The target is an archaeal ABM domain-containing protein: MVYLLVKHKIKDYSKFKKAFLNNLDVVKDNGSQGGYIMRNSDDKNEVFVLLRWKDMDSFKKFSESKDTRLKSPKEGTVSNVEAWFFDDVEEF

The starting nanobody, numbered sequentially along its chain: EVQLVESGGGLVQPGGSLRLSCTASGMISNAFLMGWYRQAPGNQRELAATIIRDGKTTYADSVKGRFTISRDKNTVYLQMNSLKPEDTAVYYCHLSTVGSFLGSDHYWGQGTQVTVSS

Backbone model:
């Protein structure tokens, strides 16, 4: 199980959430096992998305997909996207 | 803006070796996969080798055992040994990043010519 955390700096949460939900079915169709969208309580223009993947190969297949729905629109973000991958994840 | 700067192409005799390199300028923590694709005249662009963030590699069958991909931070290398005339192509560096909205962004270099000829 691999977790991907993506930090976004955004301009408009409603637009970001709408674009995120439009892509959600595509991401699940390409092997994501779900996750969370989380808005920073101290900075409403910061959104974190946490996604579960079976393994890095599942995410690799997603990143190589030619599904035209998987294109990343550039609108809605104000700063660089940051990403972290986590393995050895344990739930209590 | 992400830019990919390639080097190392050239003319070499059959059986020879070349080492390609590609450095991603402006690359940040969202990089995921780097690789090399190649395109001979009249053909479609095809995968040669990839390396993902955890170090796992993938090779096309036509280059397996002869080519080795490796990565040092923002630079990817392709060591090409035992070169054949069939390896003649423009080689393109490729970068895949984690994009906004759960998408992926793809970036390509300008290409570097590899020519294997007597």
């Amino acid at each position: 199980m691999v977790y991907l955390l993506v930090k976004h700096k955004i301009k408009d949460y409603s637009k970001f959430k709408k674009a995120f939900l439009n892509n959600l079915d595509v991401v699940k169709d390409n092997g994501s096992q779900g996750g969370y969208i989380m808005r920073n309580s101290d900075d409403k223009n910061e959104v974190f998305v946490l996604l579960r993947w079976k393994d890095m190969d599942s995410f690799k297949k997603f990143s190589e997909s030619k599904d035209t729905r998987l294109k990343s629109p550039k609108e809605g973000t104000v700063s660089n996207v940051e990403a972290w991958f986590f393995d050895d994840v344990e739930e209590f | 803006e992400v830019q990919l700067v390639e080097s190392g192409g050239g003319l070499v005799q059959p059986g020879g070796s070349l080492r390609l390199s590609c450095t991603a300028s402006g690359m940040i923590s969202n990089a995921f996969l780097m690789g090399w694709y190649r395109q001979a005249p009249g053909n479609q662009r095809e995968l040669a080798a990839t390396i993902i963030r955890d170090g796992k590699t993938t090779y096309a069958d036509s280059v397996k055992g002869r080519f080795t991909i490796s990565r040092d931070k923002n630079t990817v290398y392709l060591q090409m040994n035992s070169l054949k005339p069939e390896d003649t192509a423009v080689y393109y560096c490729h970068l895949s990043t984690v994009g906004s909205f759960l998408g992926s962004d793809h970036y390509w270099g300008q290409g570097t010519q590899v020519t294997v000829s007597s």

All structures and binding outcomes here come from computer predictions, and none is measured.

Predicted affinity following L102→M in the binder's CDR3 turns out about the same. Leucine rests against target F20, V27, V49 and L51, while methionine keeps the last two and reaches F62. Neighbouring binder F101 loses its backbone hydrogen bond to target N23. One set of hydrophobic contacts seems to replace another, and the starting design remains the baseline.

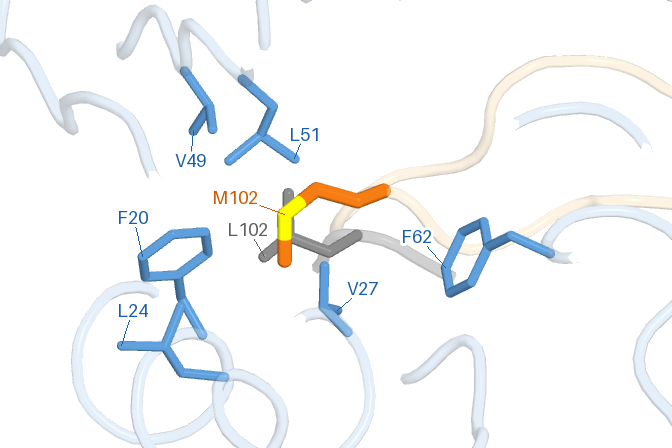
L102→M, with the old side chain in gray, the new one in orange, and target residues including F20, V49, L51 and F62 in blue. These views use one predicted model apiece and draw its polar contacts as dashes; only those that persist from model to model count as bonds in the text.

The model marks L102→Y as probably a neutral change. Tyrosine lies against target L4, V6, V49, L51 and F62, and hydrogen bonds to the backbone of L4 and V49. Losing target F20 and V27, and again the bond to N23, may offset those gains. Leucine stays.

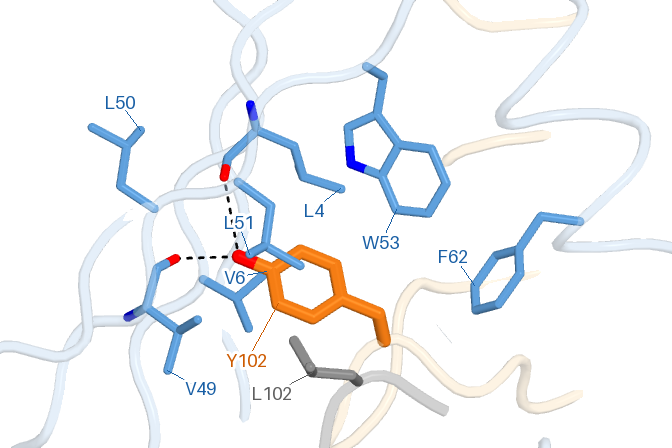
L102→Y among target L4, V6, V49, L51 and F62.

In our screen, S29→L in CDR1 is predicted to leave binding essentially unchanged. Serine only grazes target E82 and A83, and leucine makes fuller contact with E82. A nonpolar group probably gains little beside a glutamate, and the substitution is dropped.

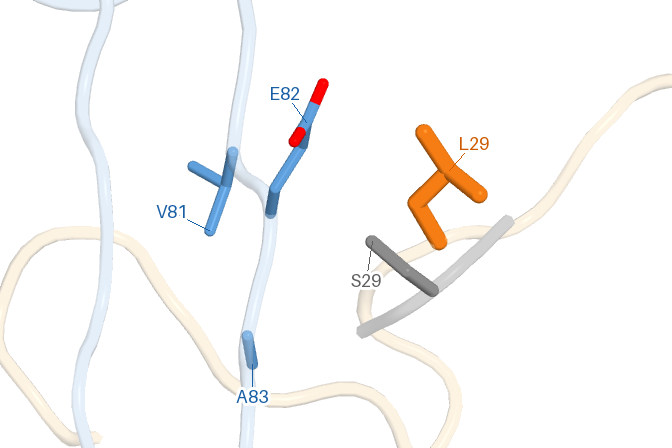
S29→L beside target V81, E82 and A83.

Modelled affinity after F32→P, also in CDR1, comes out lower. Phenylalanine spans the target's helical M56, F59, K60 and S63 and its strand residue F85, whereas the proline cannot be placed reliably. Removing a broad ring and constraining the loop could both hurt, so the baseline keeps F32.

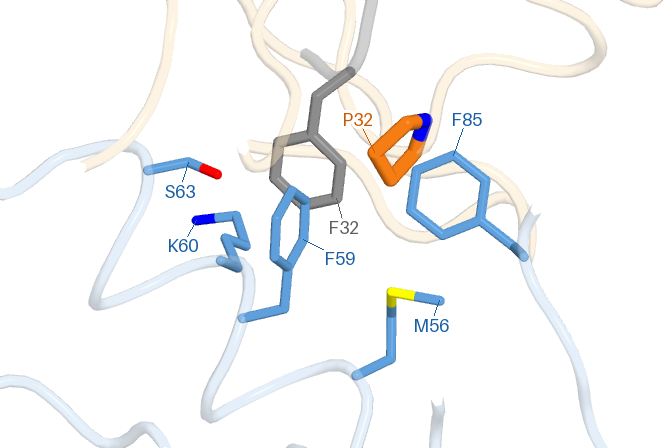
F32→P with target M56, F59, K60, S63 and F85.

The prediction for I52→F in CDR2 is probably a better binder. Phenylalanine retains isoleucine's contacts with target M56 and K60 and adds F59. Binder N30 gains hydrogen bonds to the target backbone at V81 and A83, although binder F32 and L33 give up some helix contacts. The benefit could come from the ring itself or from this CDR1 rearrangement. This candidate becomes the baseline.

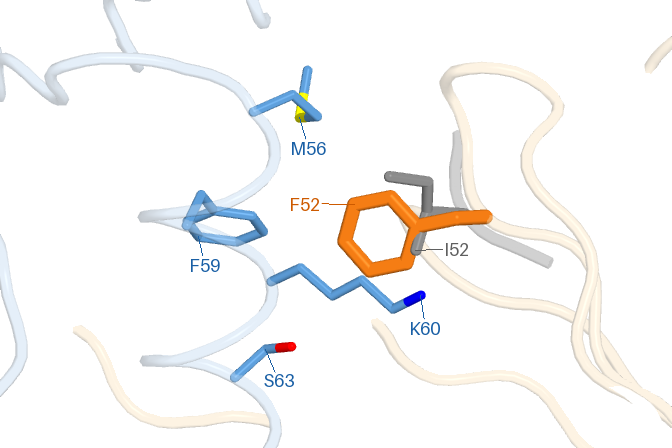
I52→F near target M56, F59 and K60.

Our screen predicts about the same binding for S100→G in CDR3. Serine touches target V78, while glycine only brushes H8, S72 and V81. The small side chain apparently contributes little, and the baseline stays as it is.

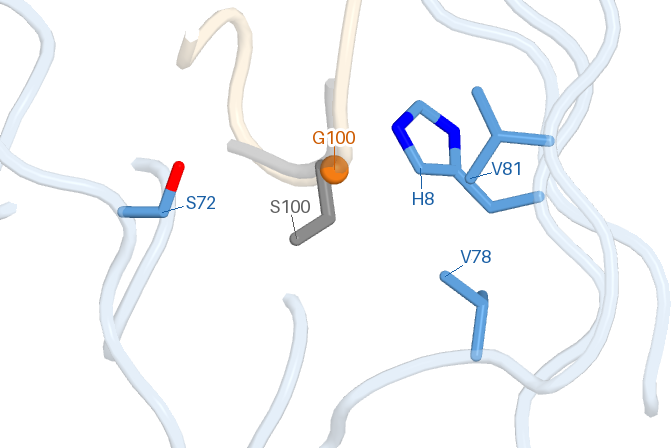
S100→G with target H8, S72, V78 and V81.

Computed affinity following K56→Y in CDR2 turns out lower. Lysine forms a salt bridge with target D57, which tyrosine abandons to lean on target K60. Binder S29 and N30 also lose hydrogen bonds to the backbone of target A83. The new packing likely fails to repay those polar losses, and tyrosine is not kept.

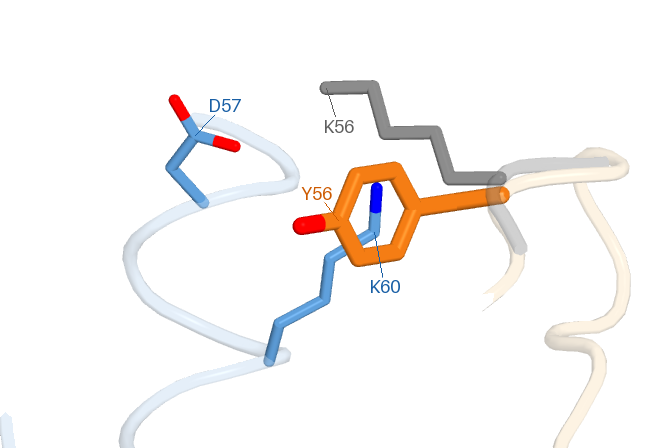
K56→Y beside target D57 and K60.

G103→R in CDR3 is modelled as probably a better binder. Glycine hardly reaches target S72, but arginine lies along the target loop at L70, K71 and S72 and hydrogen bonds to the backbone of the first two. A long side chain rich in hydrogen bond donors plausibly suits a loop with free carbonyls. R103 joins the baseline.

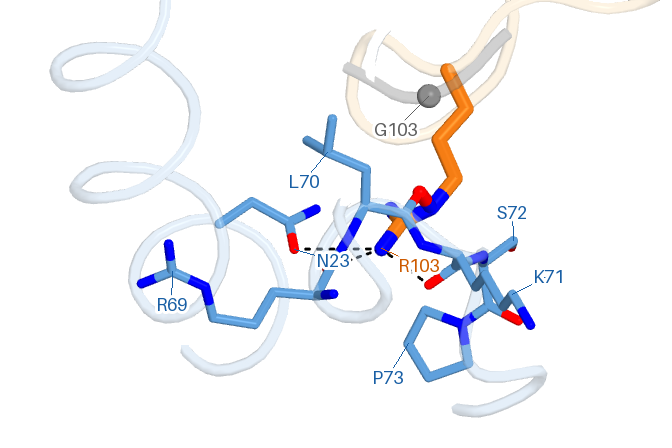
G103→R with target L70, K71, S72 and P73.

In the screen, K56→H is predicted to strengthen binding. The salt bridge to target D57 becomes a hydrogen bond. Binder F32 regains target M56 and K60, and binder L33 regains K60, though binder S29 loses its bond to target A83. Unlike tyrosine, histidine keeps a polar link to D57, and it may let CDR1 settle against the helix. It is carried forward.

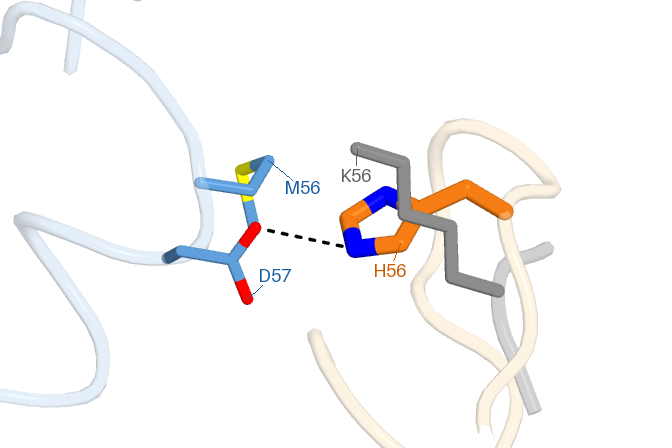
K56→H near target M56 and D57.

Expected affinity after F32→L turns out far lower. Leucine still meets target F59 and F85 but no longer reaches M56 or K60. Binder L33 also lets go of K60, and binder F101 loses a backbone hydrogen bond to target H8. Hydrophobicity alone seems insufficient here without the ring's size and shape, so F32 stays.

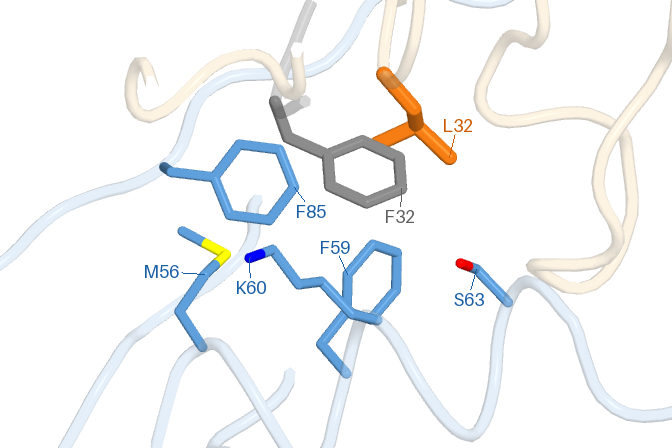
F32→L among target M56, F59, K60 and F85.

The model labels R53→F in CDR2 probably a worse binder. Arginine lies against target M56 and F85, while phenylalanine finds no lasting contact, and binder N30 loses its hold on target A83. Nonpolar neighbours evidently do not guarantee that a rigid ring can replace a long, flexible side chain. The baseline keeps R53.

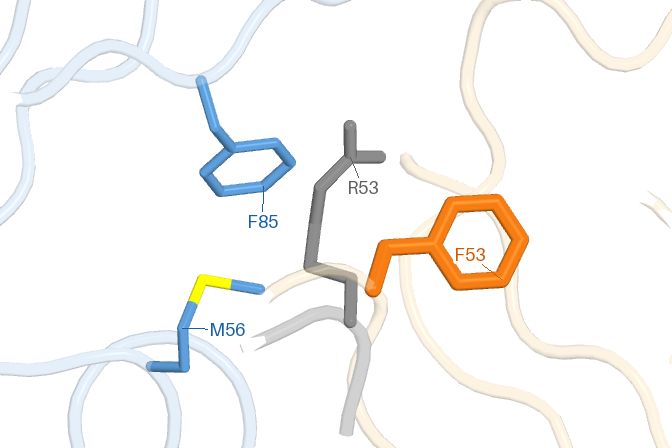
R53→F with target M56 and F85.

Our screen predicts that F52→L + L102→M strengthens binding. L52 keeps target M56 and K60 and drops the contact that phenylalanine makes with D57 in this baseline. M102 keeps target L4, V6, V49 and L51, exchanging F20 and F59 for W53 and F62. Binder S29 recovers its bond to target A83, while a few CDR3 contacts disappear. Methionine alone looks neutral in the starting design, but neither substitution is isolated in this background, so the credit belongs to the pair. Both enter the baseline.

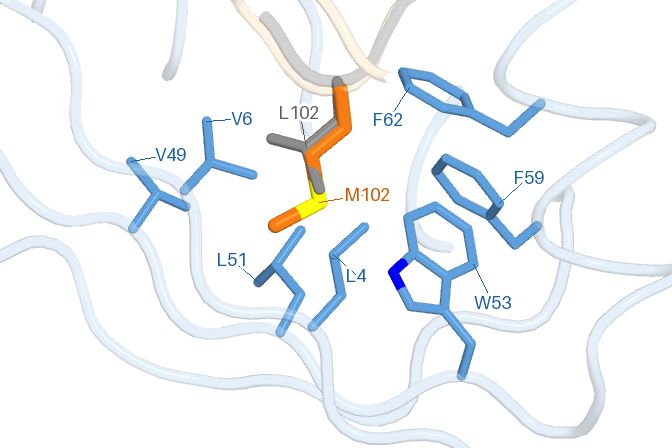
L102→M among target L4, V6, V49, L51, W53 and F62.

Predicted affinity following L52→D comes out lower. Aspartate trades leucine's packing against target M56 and K60 for a salt bridge with K60, but also sits near the negative charge of target D57. Binder F32 and L33 lose helix contacts too. Repulsion and lost packing probably outweigh the bridge and new CDR3 hydrogen bonds to target E64. L52 is retained.

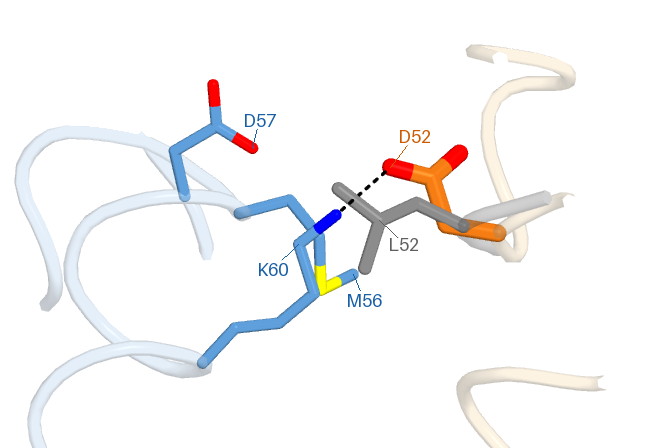
L52→D beside target M56, D57 and K60.

On the current baseline, R53→F is modelled as probably a much worse binder. This time the ring keeps arginine's contact with target F85 and adds M56. However, binder S29 and N30 lose their hydrogen bonds to the target strand carrying V81 and A83. Both candidates with this substitution disturb that strand contact, which suggests an indirect cost. Arginine stays.

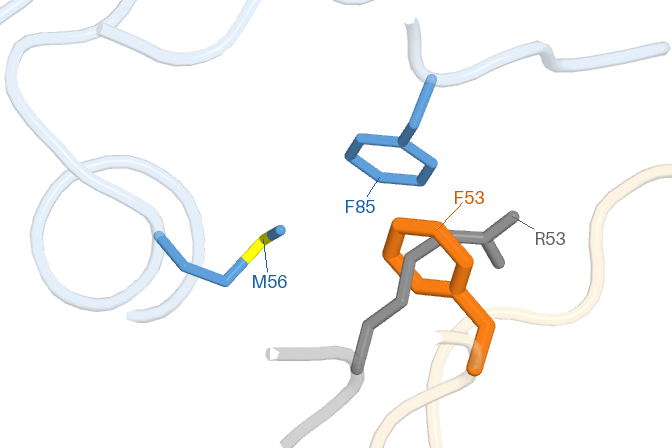
R53→F near target M56 and F85.

Screened in this background, F32→L is predicted to weaken binding. Leucine now holds target M56, F59 and K60 but misses F85, and binder V98 loses target L4. Taken with the earlier leucine candidate, this suggests that the smaller side chain covers only part of the patch at a time. It is not adopted.

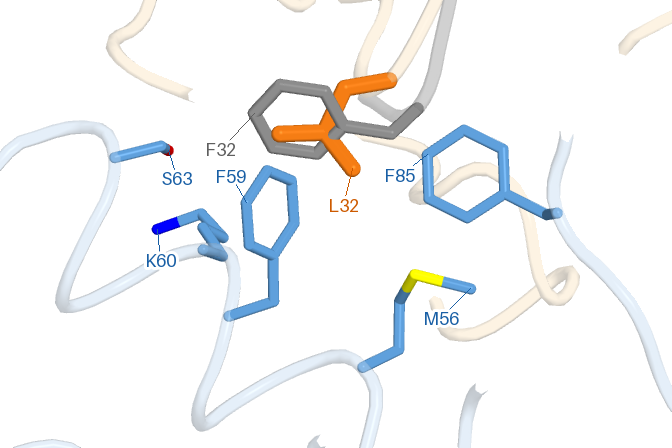
F32→L with target M56, F59, K60 and F85.

Computed affinity after L33→F in CDR1 turns out lower. Phenylalanine keeps leucine's contact with target K60 and adds E64. Meanwhile, binder S29 and S104 lose hydrogen bonds to the target backbone at A83 and S63, respectively, although S104 finds another bond to S63. The extra bulk may nudge neighbouring contacts out of place, and L33 stays.

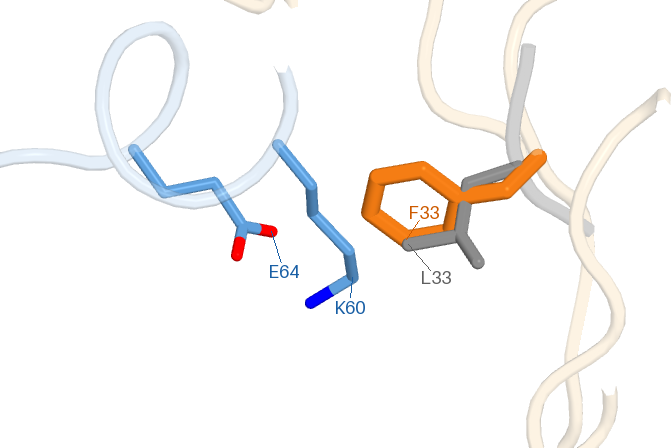
L33→F beside target K60 and E64.

The best design overall carries I52→L + K56→H + L102→M + G103→R. It is predicted to bind far better than the start, and its interface is modelled with confidence.

Its sequence: EVQLVESGGGLVQPGGSLRLSCTASGMISNAFLMGWYRQAPGNQRELAATILRDGHTTYADSVKGRFTISRDKNTVYLQMNSLKPEDTAVYYCHLSTVGSFMRSDHYWGQGTQVTVSS

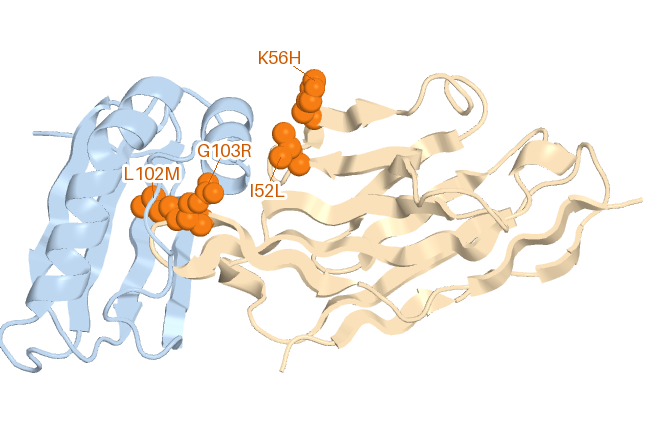
The whole final complex, with the target in pale blue, the binder in pale orange and the side chains that differ from the start as orange spheres.

For this target, the predictions favor broad hydrophobic coverage supported by hydrogen bonds to the target backbone. Binder position 32 does best with phenylalanine, which spans target M56, F59, K60 and F85, and position 52 suits a nonpolar side chain beside the same helix. In CDR3, V98 and M102 cover nonpolar residues of the target's strands, with position 102 accepting leucine, methionine or tyrosine in the starting design. Binder F101 sits against target F16, A19 and the loop around P73, though neither it nor V98 is tested by substitution.

Among polar positions, the predictions favor arginine at binder 103, whose backbone partners in the final model have shifted to target F62, S63 and S65. They also favor arginine at 53 and histidine at 56, although H56 has no clear final contact to explain its advantage. The bonds from binder S29 and N30 to the target strand, and from S104 to target S63, look worth preserving. On the binder, avoid proline or leucine at 32, aspartate at 52, phenylalanine at 33 or 53, and tyrosine at 56, and weigh any new local contact against what the rest of the interface gives up.